Nanobody substitutions against an ArnR1-like winged helix protein

The target is an ArnR1-like winged helix-turn-helix domain-containing protein from Archaeoglobales, possibly just one domain of it: MQWIRILEFLWKRGESELKEIAKNIRVPEVVVKLEVERMKEKGFVNVDNEKVKISEKGLKELQKYVKRI

The starting binder is a nanobody, numbered sequentially along its chain: QVQLVESGGGLVQAGGSLKVSCAASGRTSSISRMAWFRQAPGKEREFVSGIFRSGSTFYADSVKGRFTISRDNTKNTVSLQMDSLKPEDTAVYYCAAEDLSGPLGLGAEGFDYWGQGTQVTVSS

A model of the two together, with the target as the first chain:
């Protein structure tokens, strides 16, 4: 559930920092960090210098739950 | 597929220490994060600690500072060192693993493989 909100934000706003994501979706940064680490390992996001970007695999996963993207 | 087997459970006095271990076999290269859960009689299974392939760790508040998770990606094992044990830590401890290729899922449902559990009993 939180990962859906994270990916949706990244898709709409583009590459973003962890604290920026946390602030905008109103989720604690520690929770965002854990979800991003999980998603990074499975290939749904790319992380570079604390900036997070949704991958093509991530978009396909998000599309399972959000049809208009 | 992946099989998980826990070991190292037993009886220990309050304030004591115990180490449980989990060996993974099968398609172990497909494992992402691994974790320990526990379940006391009459209670729901609860998260204890987890570890990513990267070595990054995370802990439930109730065990933070007392438990240490570690992972050996070469041997495909995860261990939980439990110090300063309390009677409240009495439970069956389960090893769990997430598949790299699996979906993200909802909530705690991200773990694809589970062991049979090992009993940890902490006496007063």
């Amino acid at each position: 559930m939180q990962w859906i909100r994270i990916l949706e934000f990244l898709w709409k706003r583009g590459e973003s920092e962890l604290k920026e994501i946390a602030k905008n979706i109103r989720v604690p940064e520690v929770v965002v960090k854990l979800e991003v680490e999980r998603m990074k390992e499975k290939g749904f996001v790319n992380v570079d210098n604390e900036k997070v970007k949704i991958s093509e695999k991530g978009l396909k996963e998000l599309q399972k739950y959000v049809k208009r993207i | 597929q992946v099989q998980l087997v826990e070991s190292g459970g037993g009886l220990v006095q309050a304030g004591g220490s115990l180490k449980v271990s989990c060996a993974a076999s099968g398609r172990t290269s497909s494992i992402s994060r691994m974790a320990w859960f526990r379940q006391a009689p009459g209670k729901e299974r609860e998260f204890v600690s987890g570890i990513f392939r990267s070595g990054s760790t995370f802990y439930a508040d109730s065990v933070k500072g007392r438990f240490t998770i570690s992972r050996d990606n070469t041997k495909n094992t995860v261990s939980l060192q439990m110090d300063s044990l309390k009677p409240e830590d009495t439970a069956v401890y389960y090893c769990a693993a997430e598949d790299l290729s699996g979906p993200l899922g909802l909530g705690a449902e991200g773990f694809d493989y589970w062991g049979q559990g090992t009993q940890v009993t902490v006496s007063s």

Nothing here has been tested in an assay; every structure and every effect on binding is a model's prediction.

Would F58Y, in the binder's CDR2, likely compromise its hold on the target?

Result: Unlikely; the hold is predicted to tighten. Both rings rest against the target's L34, so tyrosine keeps that hydrophobic contact while adding a hydroxyl. The contacts do not explain the gain. This mutant becomes the reference, the best design so far, on which each new mutant is built and against which it is judged.

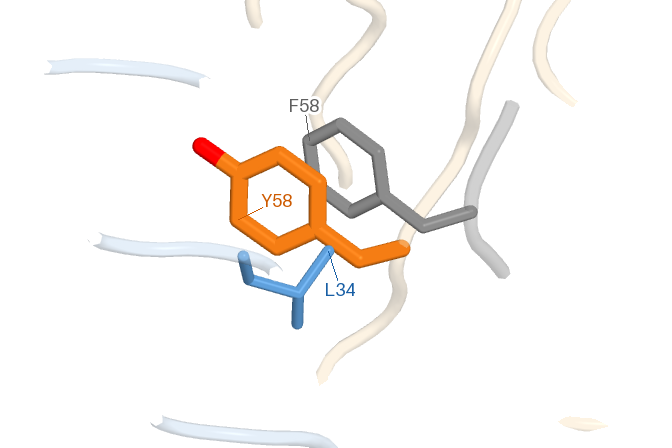
F58Y beside the target's L34, with the old side chain gray, the new one orange and target residues blue. These views use one predicted model apiece and draw its polar contacts as dashes; some don't hold up in repeat predictions, and the text doesn't count them.

Does the CDR3 mutant P103I gain or lose affinity compared with the reference?

Result: It loses a great deal of predicted affinity. The backbone of the binder's P103 hydrogen-bonds to the target's K42, whereas the mutant cannot be placed reliably on the target. Proline's ring restricts the backbone and may hold the loop in its binding shape.

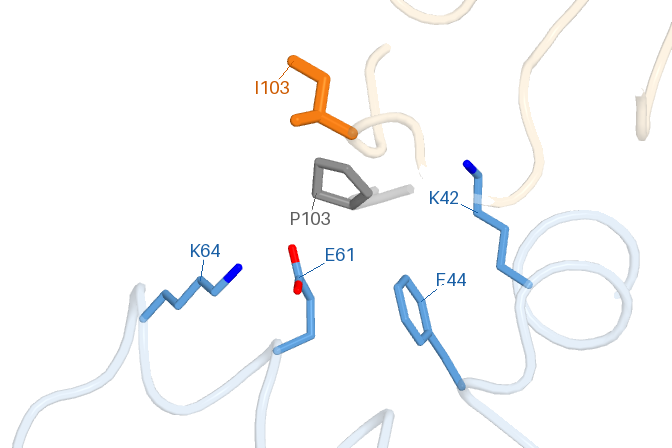
P103I with the target's K42, F44, E61 and K64.

Does S32D, in CDR1, give the binder better affinity than the reference has?

Result: No, much poorer predicted affinity. The binder's S32 only grazes the target's E41 and K42, yet aspartate leaves the binding arrangement uncertain. A new negative charge near the target's E41 may be unwelcome.

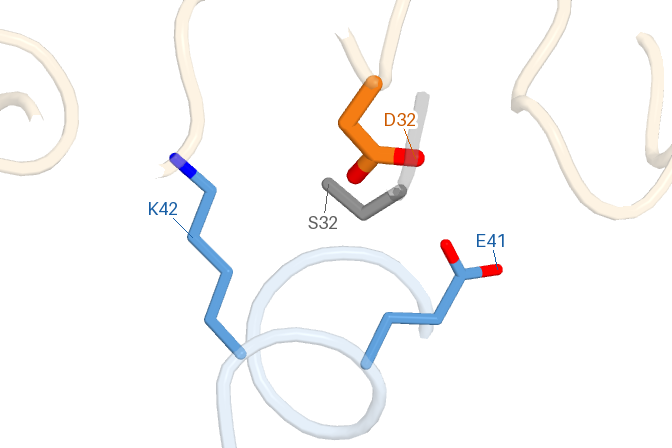
S32D with the target's E41 and K42.

Does P103V weaken or strengthen the binder's grip?

Result: It is predicted to weaken it, though less than isoleucine does. Valine merely brushes the target's K42 and E61. The backbone hydrogen bond to K42 goes, and the binder's neighboring L104 stops leaning on E61, again suggesting that proline positions the loop.

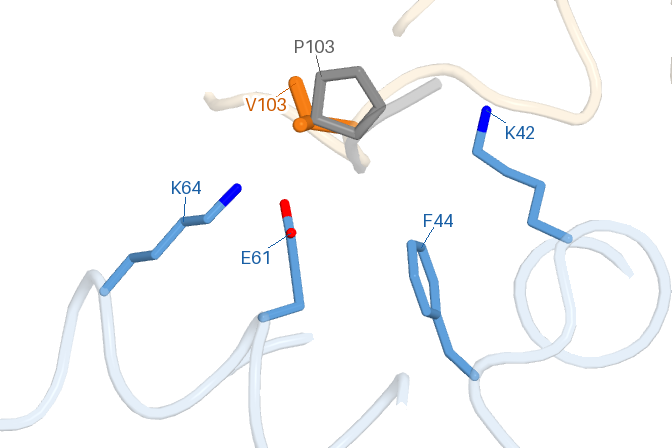
P103V with the target's K42, F44, E61 and K64.

Would L104I, in CDR3, likely compromise the hold?

Result: Yes, severely, by the prediction. The binder's L104 nestles among the target's W3, R38, M39, F44 and E61, and its backbone hydrogen-bonds to R38 and E61. With isoleucine, no dependable binding arrangement emerges. The two side chains are equally large but branch at different points, so this pocket appears to select for shape.

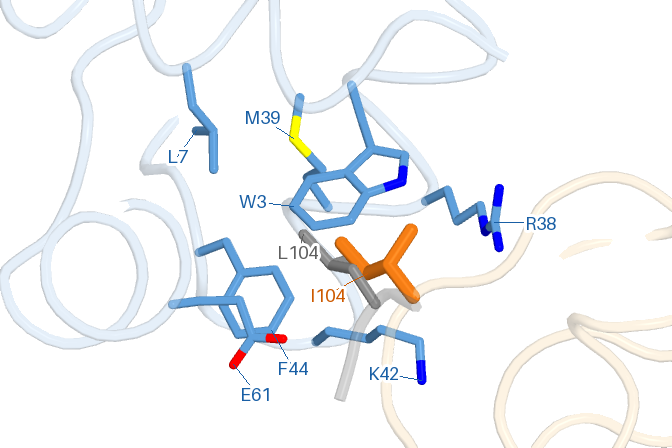
L104I among the target's W3, L7, R38, M39, K42, F44 and E61.

Does the CDR3 mutant G105R gain or lose affinity?

Result: It loses predicted affinity. The backbone hydrogen bond at this position switches from the target's W3 to its R38. Meanwhile the binder's P103 loses its bond to the target's K42, and L104 loses its bond to R38 and its packing against E61. A large side chain in place of glycine probably disturbs this stretch of loop.

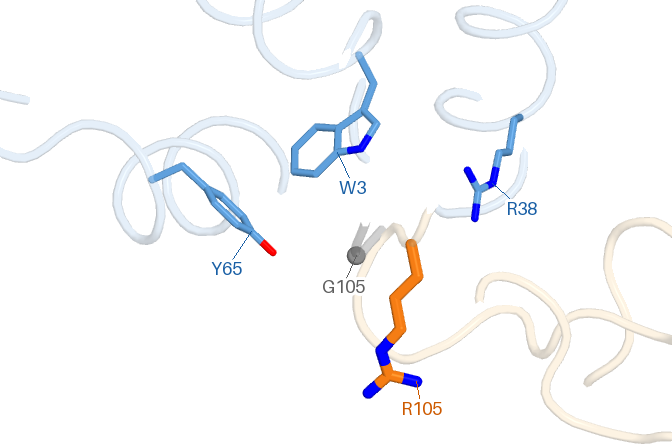
G105R with the target's W3, R38 and Y65.

Does L104E give better affinity than the reference has?

Result: No, poorer predicted affinity. Glutamate only skims the target's M1, W3 and R38, while the binder's P103 takes over contact with W3, F44 and E61. The binder also loses the backbone bonds from P103 to the target's K42 and from G105 to W3, along with L106's contact with Y65. A charged side chain seems ill suited to the largely hydrophobic pocket, although the contacts do not explain why it costs less than isoleucine.

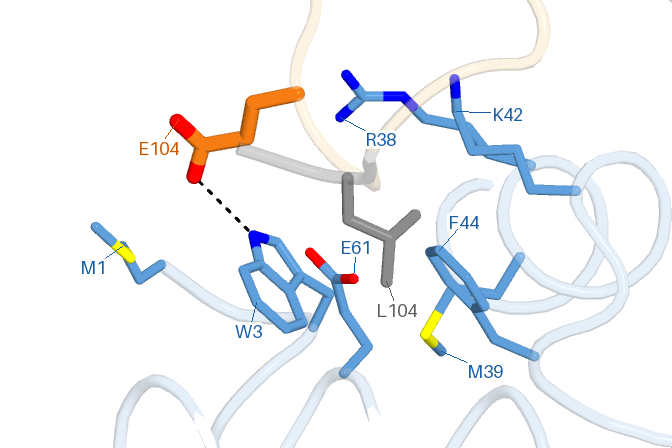
L104E with the target's M1, W3, R38, M39, K42, F44 and E61.

Does the CDR3 pair L100S/A108I weaken or strengthen the grip?

Result: It is predicted to strengthen it. The binder's L100 lies against the target's E41, whereas serine sits lightly near E41, K42 and K57. The binder's R53 also stops packing against E41, and position 108 has no lasting target contact before or after. A small polar residue may suit these charged surroundings, but neither substitution can be credited alone. Both join the reference.

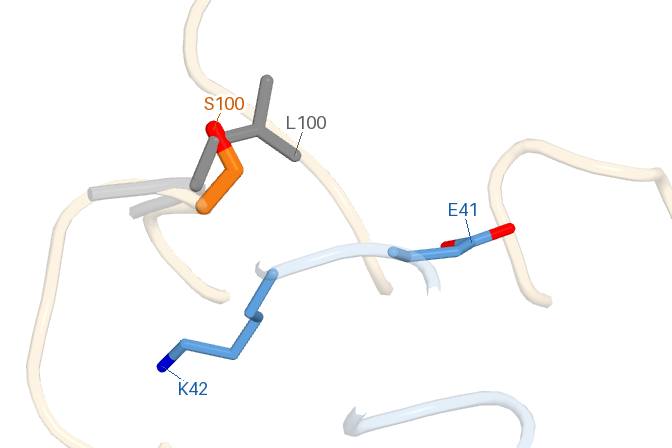
L100S with the target's E41 and K42.

Would L106G, in CDR3, likely compromise the hold?

Result: Unlikely; the hold is expected to tighten. Leucine rests on the target's M1 and Y65, and glycine makes no lasting contact, so the contacts do not account for the gain. Glycine's flexibility might let the loop settle more easily. L106G is carried into the reference.

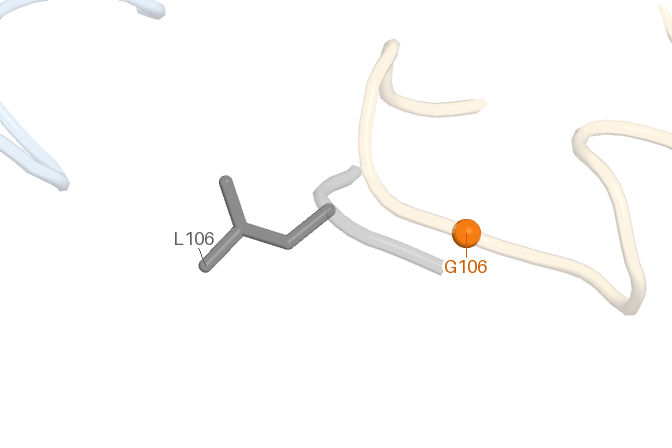
L106G, with the old binder laid onto the new pose and no target residue close enough to draw.

Does R33D/E98W, in CDR1 and CDR3, gain or lose affinity?

Result: It loses predicted affinity heavily. The binder's R33 lies against the target's R38 despite their like charge, and aspartate forms a salt bridge there. Tryptophan, however, keeps only packing where the binder's E98 has salt bridges to the target's R38 and K42. The binder shifts, gaining hydrogen bonds from S32 and S100 to the target's E41 but losing those from R53 to E41 and S54 to E37. The new salt bridge evidently cannot carry this pair.

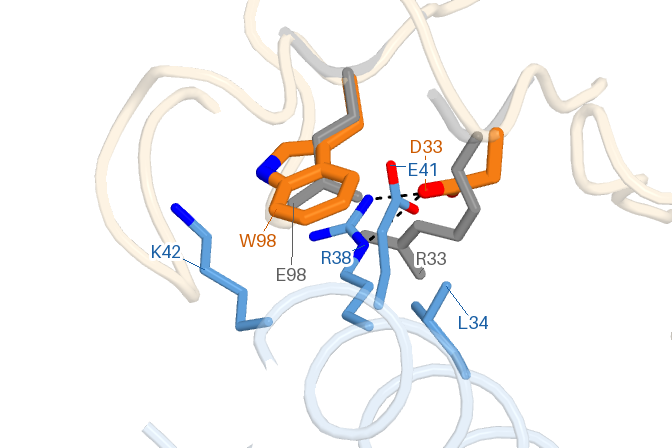
R33D/E98W with the target's L34, R38, E41 and K42, the old binder laid onto the new pose.

Does F52L, in CDR2, give better affinity than the reference has?

Result: No, far poorer predicted affinity. The binder's F52 spans the target's helical residues L34, E37, R38 and E41. Leucine no longer reaches E41, and the binder's E98 and L104 both stop packing against R38. The broad ring probably covers this surface and helps seat R38 against CDR3.

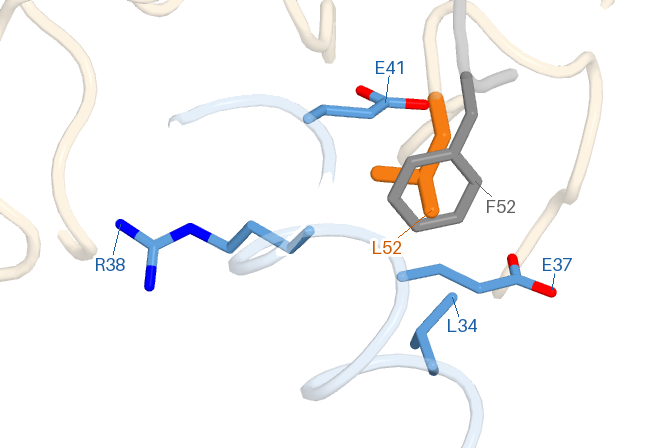
F52L with the target's L34, E37, R38 and E41.

Does S32G/G105F weaken or strengthen the grip?

Result: It is predicted to weaken it greatly. At the binder's position 32, glycine keeps only a faint touch on the target's E41. Phenylalanine lies against the target's M1 and Y65, where the reference's G105 just grazes W3, E61 and Y65. Despite this and other new contacts, the backbone bonds from the binder's S54 to E41 and P103 to K42 disappear. The latter loss echoes G105R, though either substitution could be responsible.

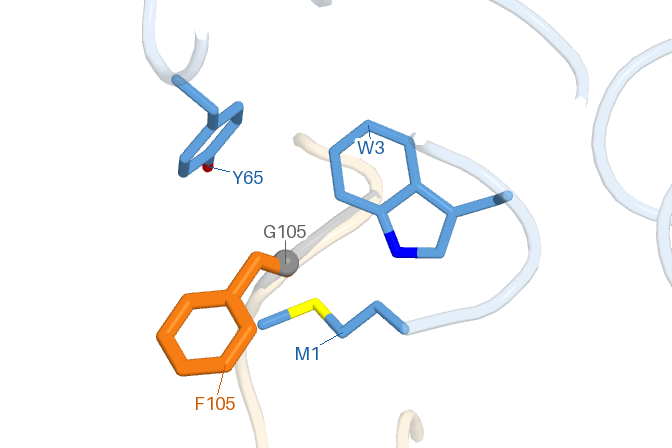
G105F with the target's M1, W3 and Y65.

Would E98W on its own likely compromise the hold?

Result: Yes, the predicted loss is large, and the binder's placement becomes uncertain. Tryptophan cannot replace glutamate's salt bridges to the target's R38 and K42, which suggests that the negative charge matters. E98W alone could therefore account for the loss with R33D/E98W, leaving the value of R33D open.

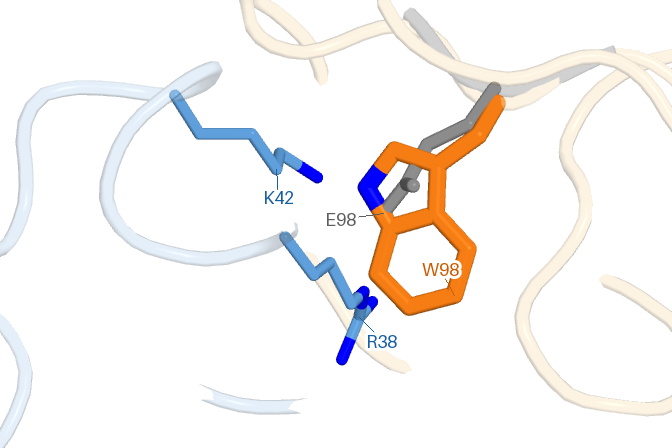
E98W with the target's R38 and K42, the mutant laid onto the earlier design's pose.

Does R53Y/P103K, in CDR2 and CDR3, gain or lose affinity?

Result: It loses much of its predicted affinity. Tyrosine preserves position 53's backbone hydrogen bond to the target's E41. Lysine gives up proline's bond to the target's K42 and lies against E61, close to the like-charged K64. This fits the other proline replacements, but R53Y may also contribute.

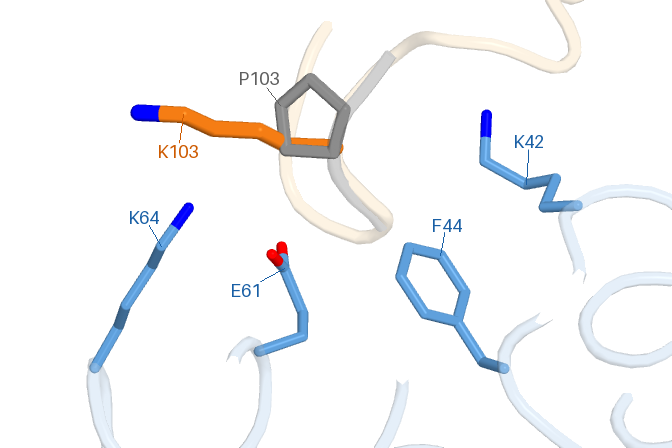
P103K with the target's K42, F44, E61 and K64.

Does F52N/S100Y give better affinity than the reference has?

Result: No, predicted affinity is far poorer, with no trustworthy placement on the target. Asparagine removes the ring covering the target's L34, E37, R38 and E41, while tyrosine adds bulk near E41, K42 and K57. F52L makes the missing ring a plausible cause, without clearing S100Y.

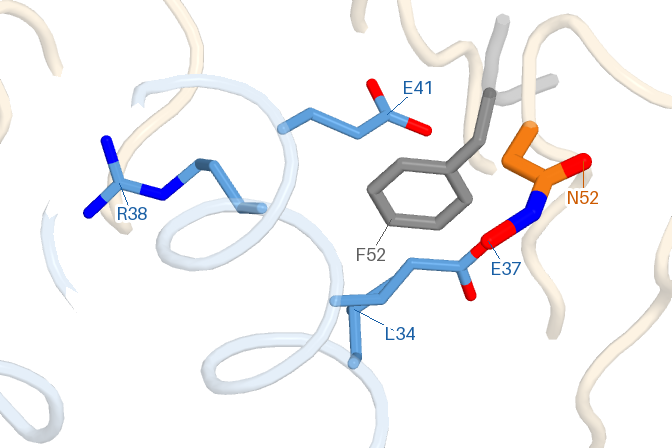
F52N with the target's L34, E37, R38 and E41.

Does R33W weaken or strengthen the grip?

Result: It is predicted to weaken it sharply. Tryptophan removes the like-charge pairing with the target's R38 and rests on both R38 and L34, and the binder's Y58 gains contacts with the target's V30 and E37. Yet the binder's R53 and S54 lose their backbone bonds to E41, and E98 stops packing against R38. The bulky ring may displace more useful interactions than it creates.

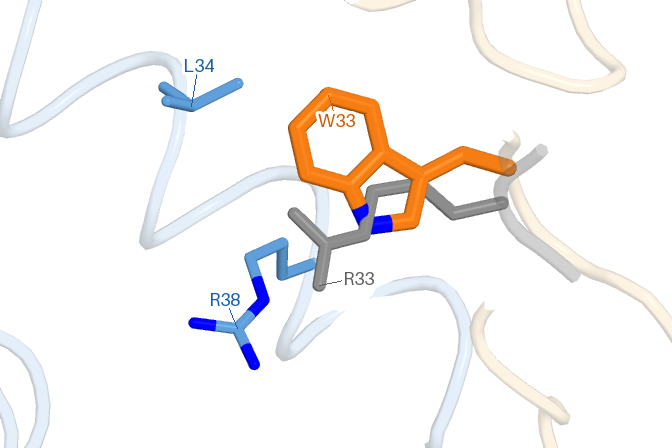
R33W with the target's L34 and R38.

Would S56N, in CDR2, likely compromise the hold?

Result: Unlikely; the predicted hold stays about the same. Serine only brushes the target's E37, while asparagine hydrogen-bonds to it. That bond may do little more than replace one to water. The reference keeps S56.

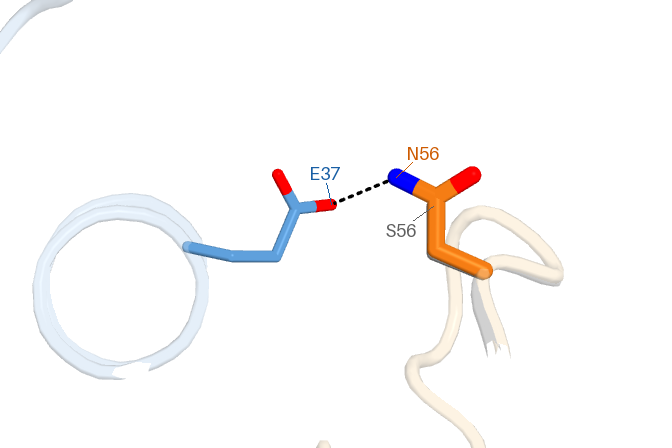
S56N with the target's E37.

Does Y58F/D99E, in CDR2 and CDR3, gain or lose affinity?

Result: It loses predicted affinity. Phenylalanine still rests on the target's L34, glutamate keeps position 99's backbone bond to K42, and the binder's L104 gains contact with K42, so the contacts offer no explanation. Undoing the favorable F58Y may be enough; the effect of D99E is not isolated.

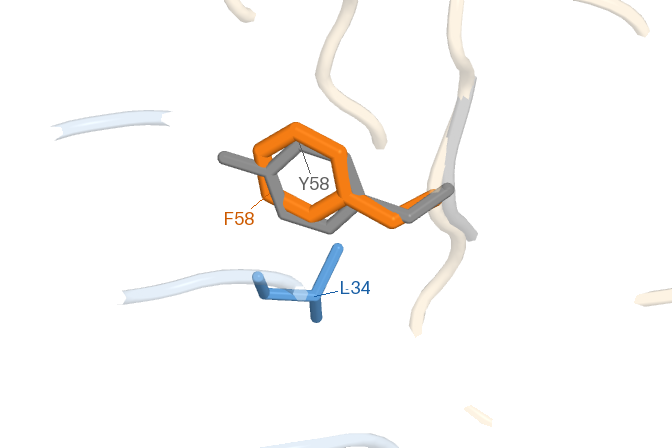
Y58F with the target's L34.

Does L104F give better affinity than the reference has?

Result: No, much poorer predicted affinity. Phenylalanine keeps leucine's contacts and also reaches the target's K42, but the binder's P103 loses its backbone bond to that lysine. The larger ring may nudge the loop out of place. Together with L104I and L104E, this points to a close fit for leucine.

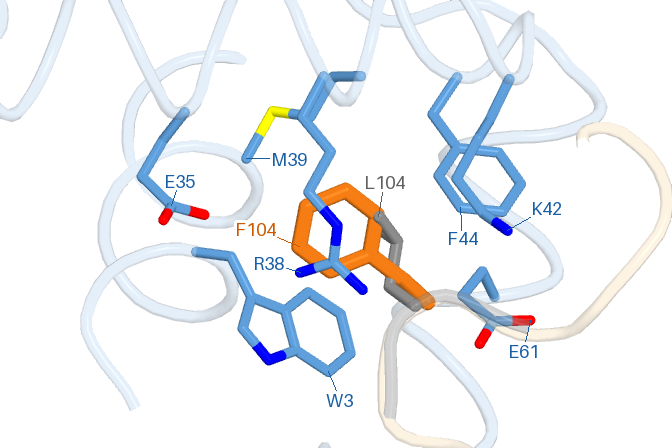
L104F with the target's W3, E35, R38, M39, K42, F44 and E61.

The best design overall carries F58Y/L100S/L106G/A108I and is predicted to bind far better than the start, with a confidently modelled interface: QVQLVESGGGLVQAGGSLKVSCAASGRTSSISRMAWFRQAPGKEREFVSGIFRSGSTYYADSVKGRFTISRDNTKNTVSLQMDSLKPEDTAVYYCAAEDSSGPLGGGIEGFDYWGQGTQVTVSS

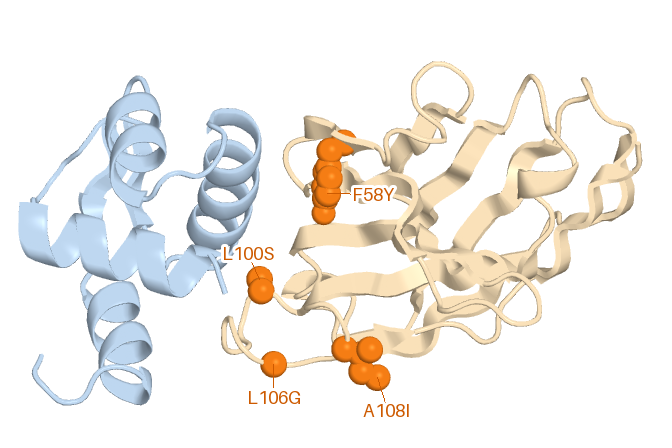
The whole final complex, with the target pale blue, the binder pale orange and side chains that differ from the start as orange spheres.

For this target, the predictions favor leucine at the binder's position 104, in the pocket formed by the target's W3, R38, M39, F44 and E61, flanked by proline at 103 and glycine at 105. They favor glutamate at the binder's 98 to pair with the target's R38 and K42, phenylalanine at 52 to cover the helix from L34 to E41, and tyrosine at 58 against L34. Hydrogen bonds complete the interface, from the backbones of the binder's D99, G102 and P103 to the target's K42, from R53 and S54 to E41, and from S54 to E37. Glycine is favored at the binder's 106, and serine at 100 together with isoleucine at 108.

The predictions argue against changing the shape or charge of the binder's L104, replacing P103, removing the charge at 98, shrinking the ring at 52, placing aspartate at 32, or adding bulk at 33 or 105. They give little reward for extra contacts, especially those that come at the expense of backbone hydrogen bonds to the target's E41 and K42.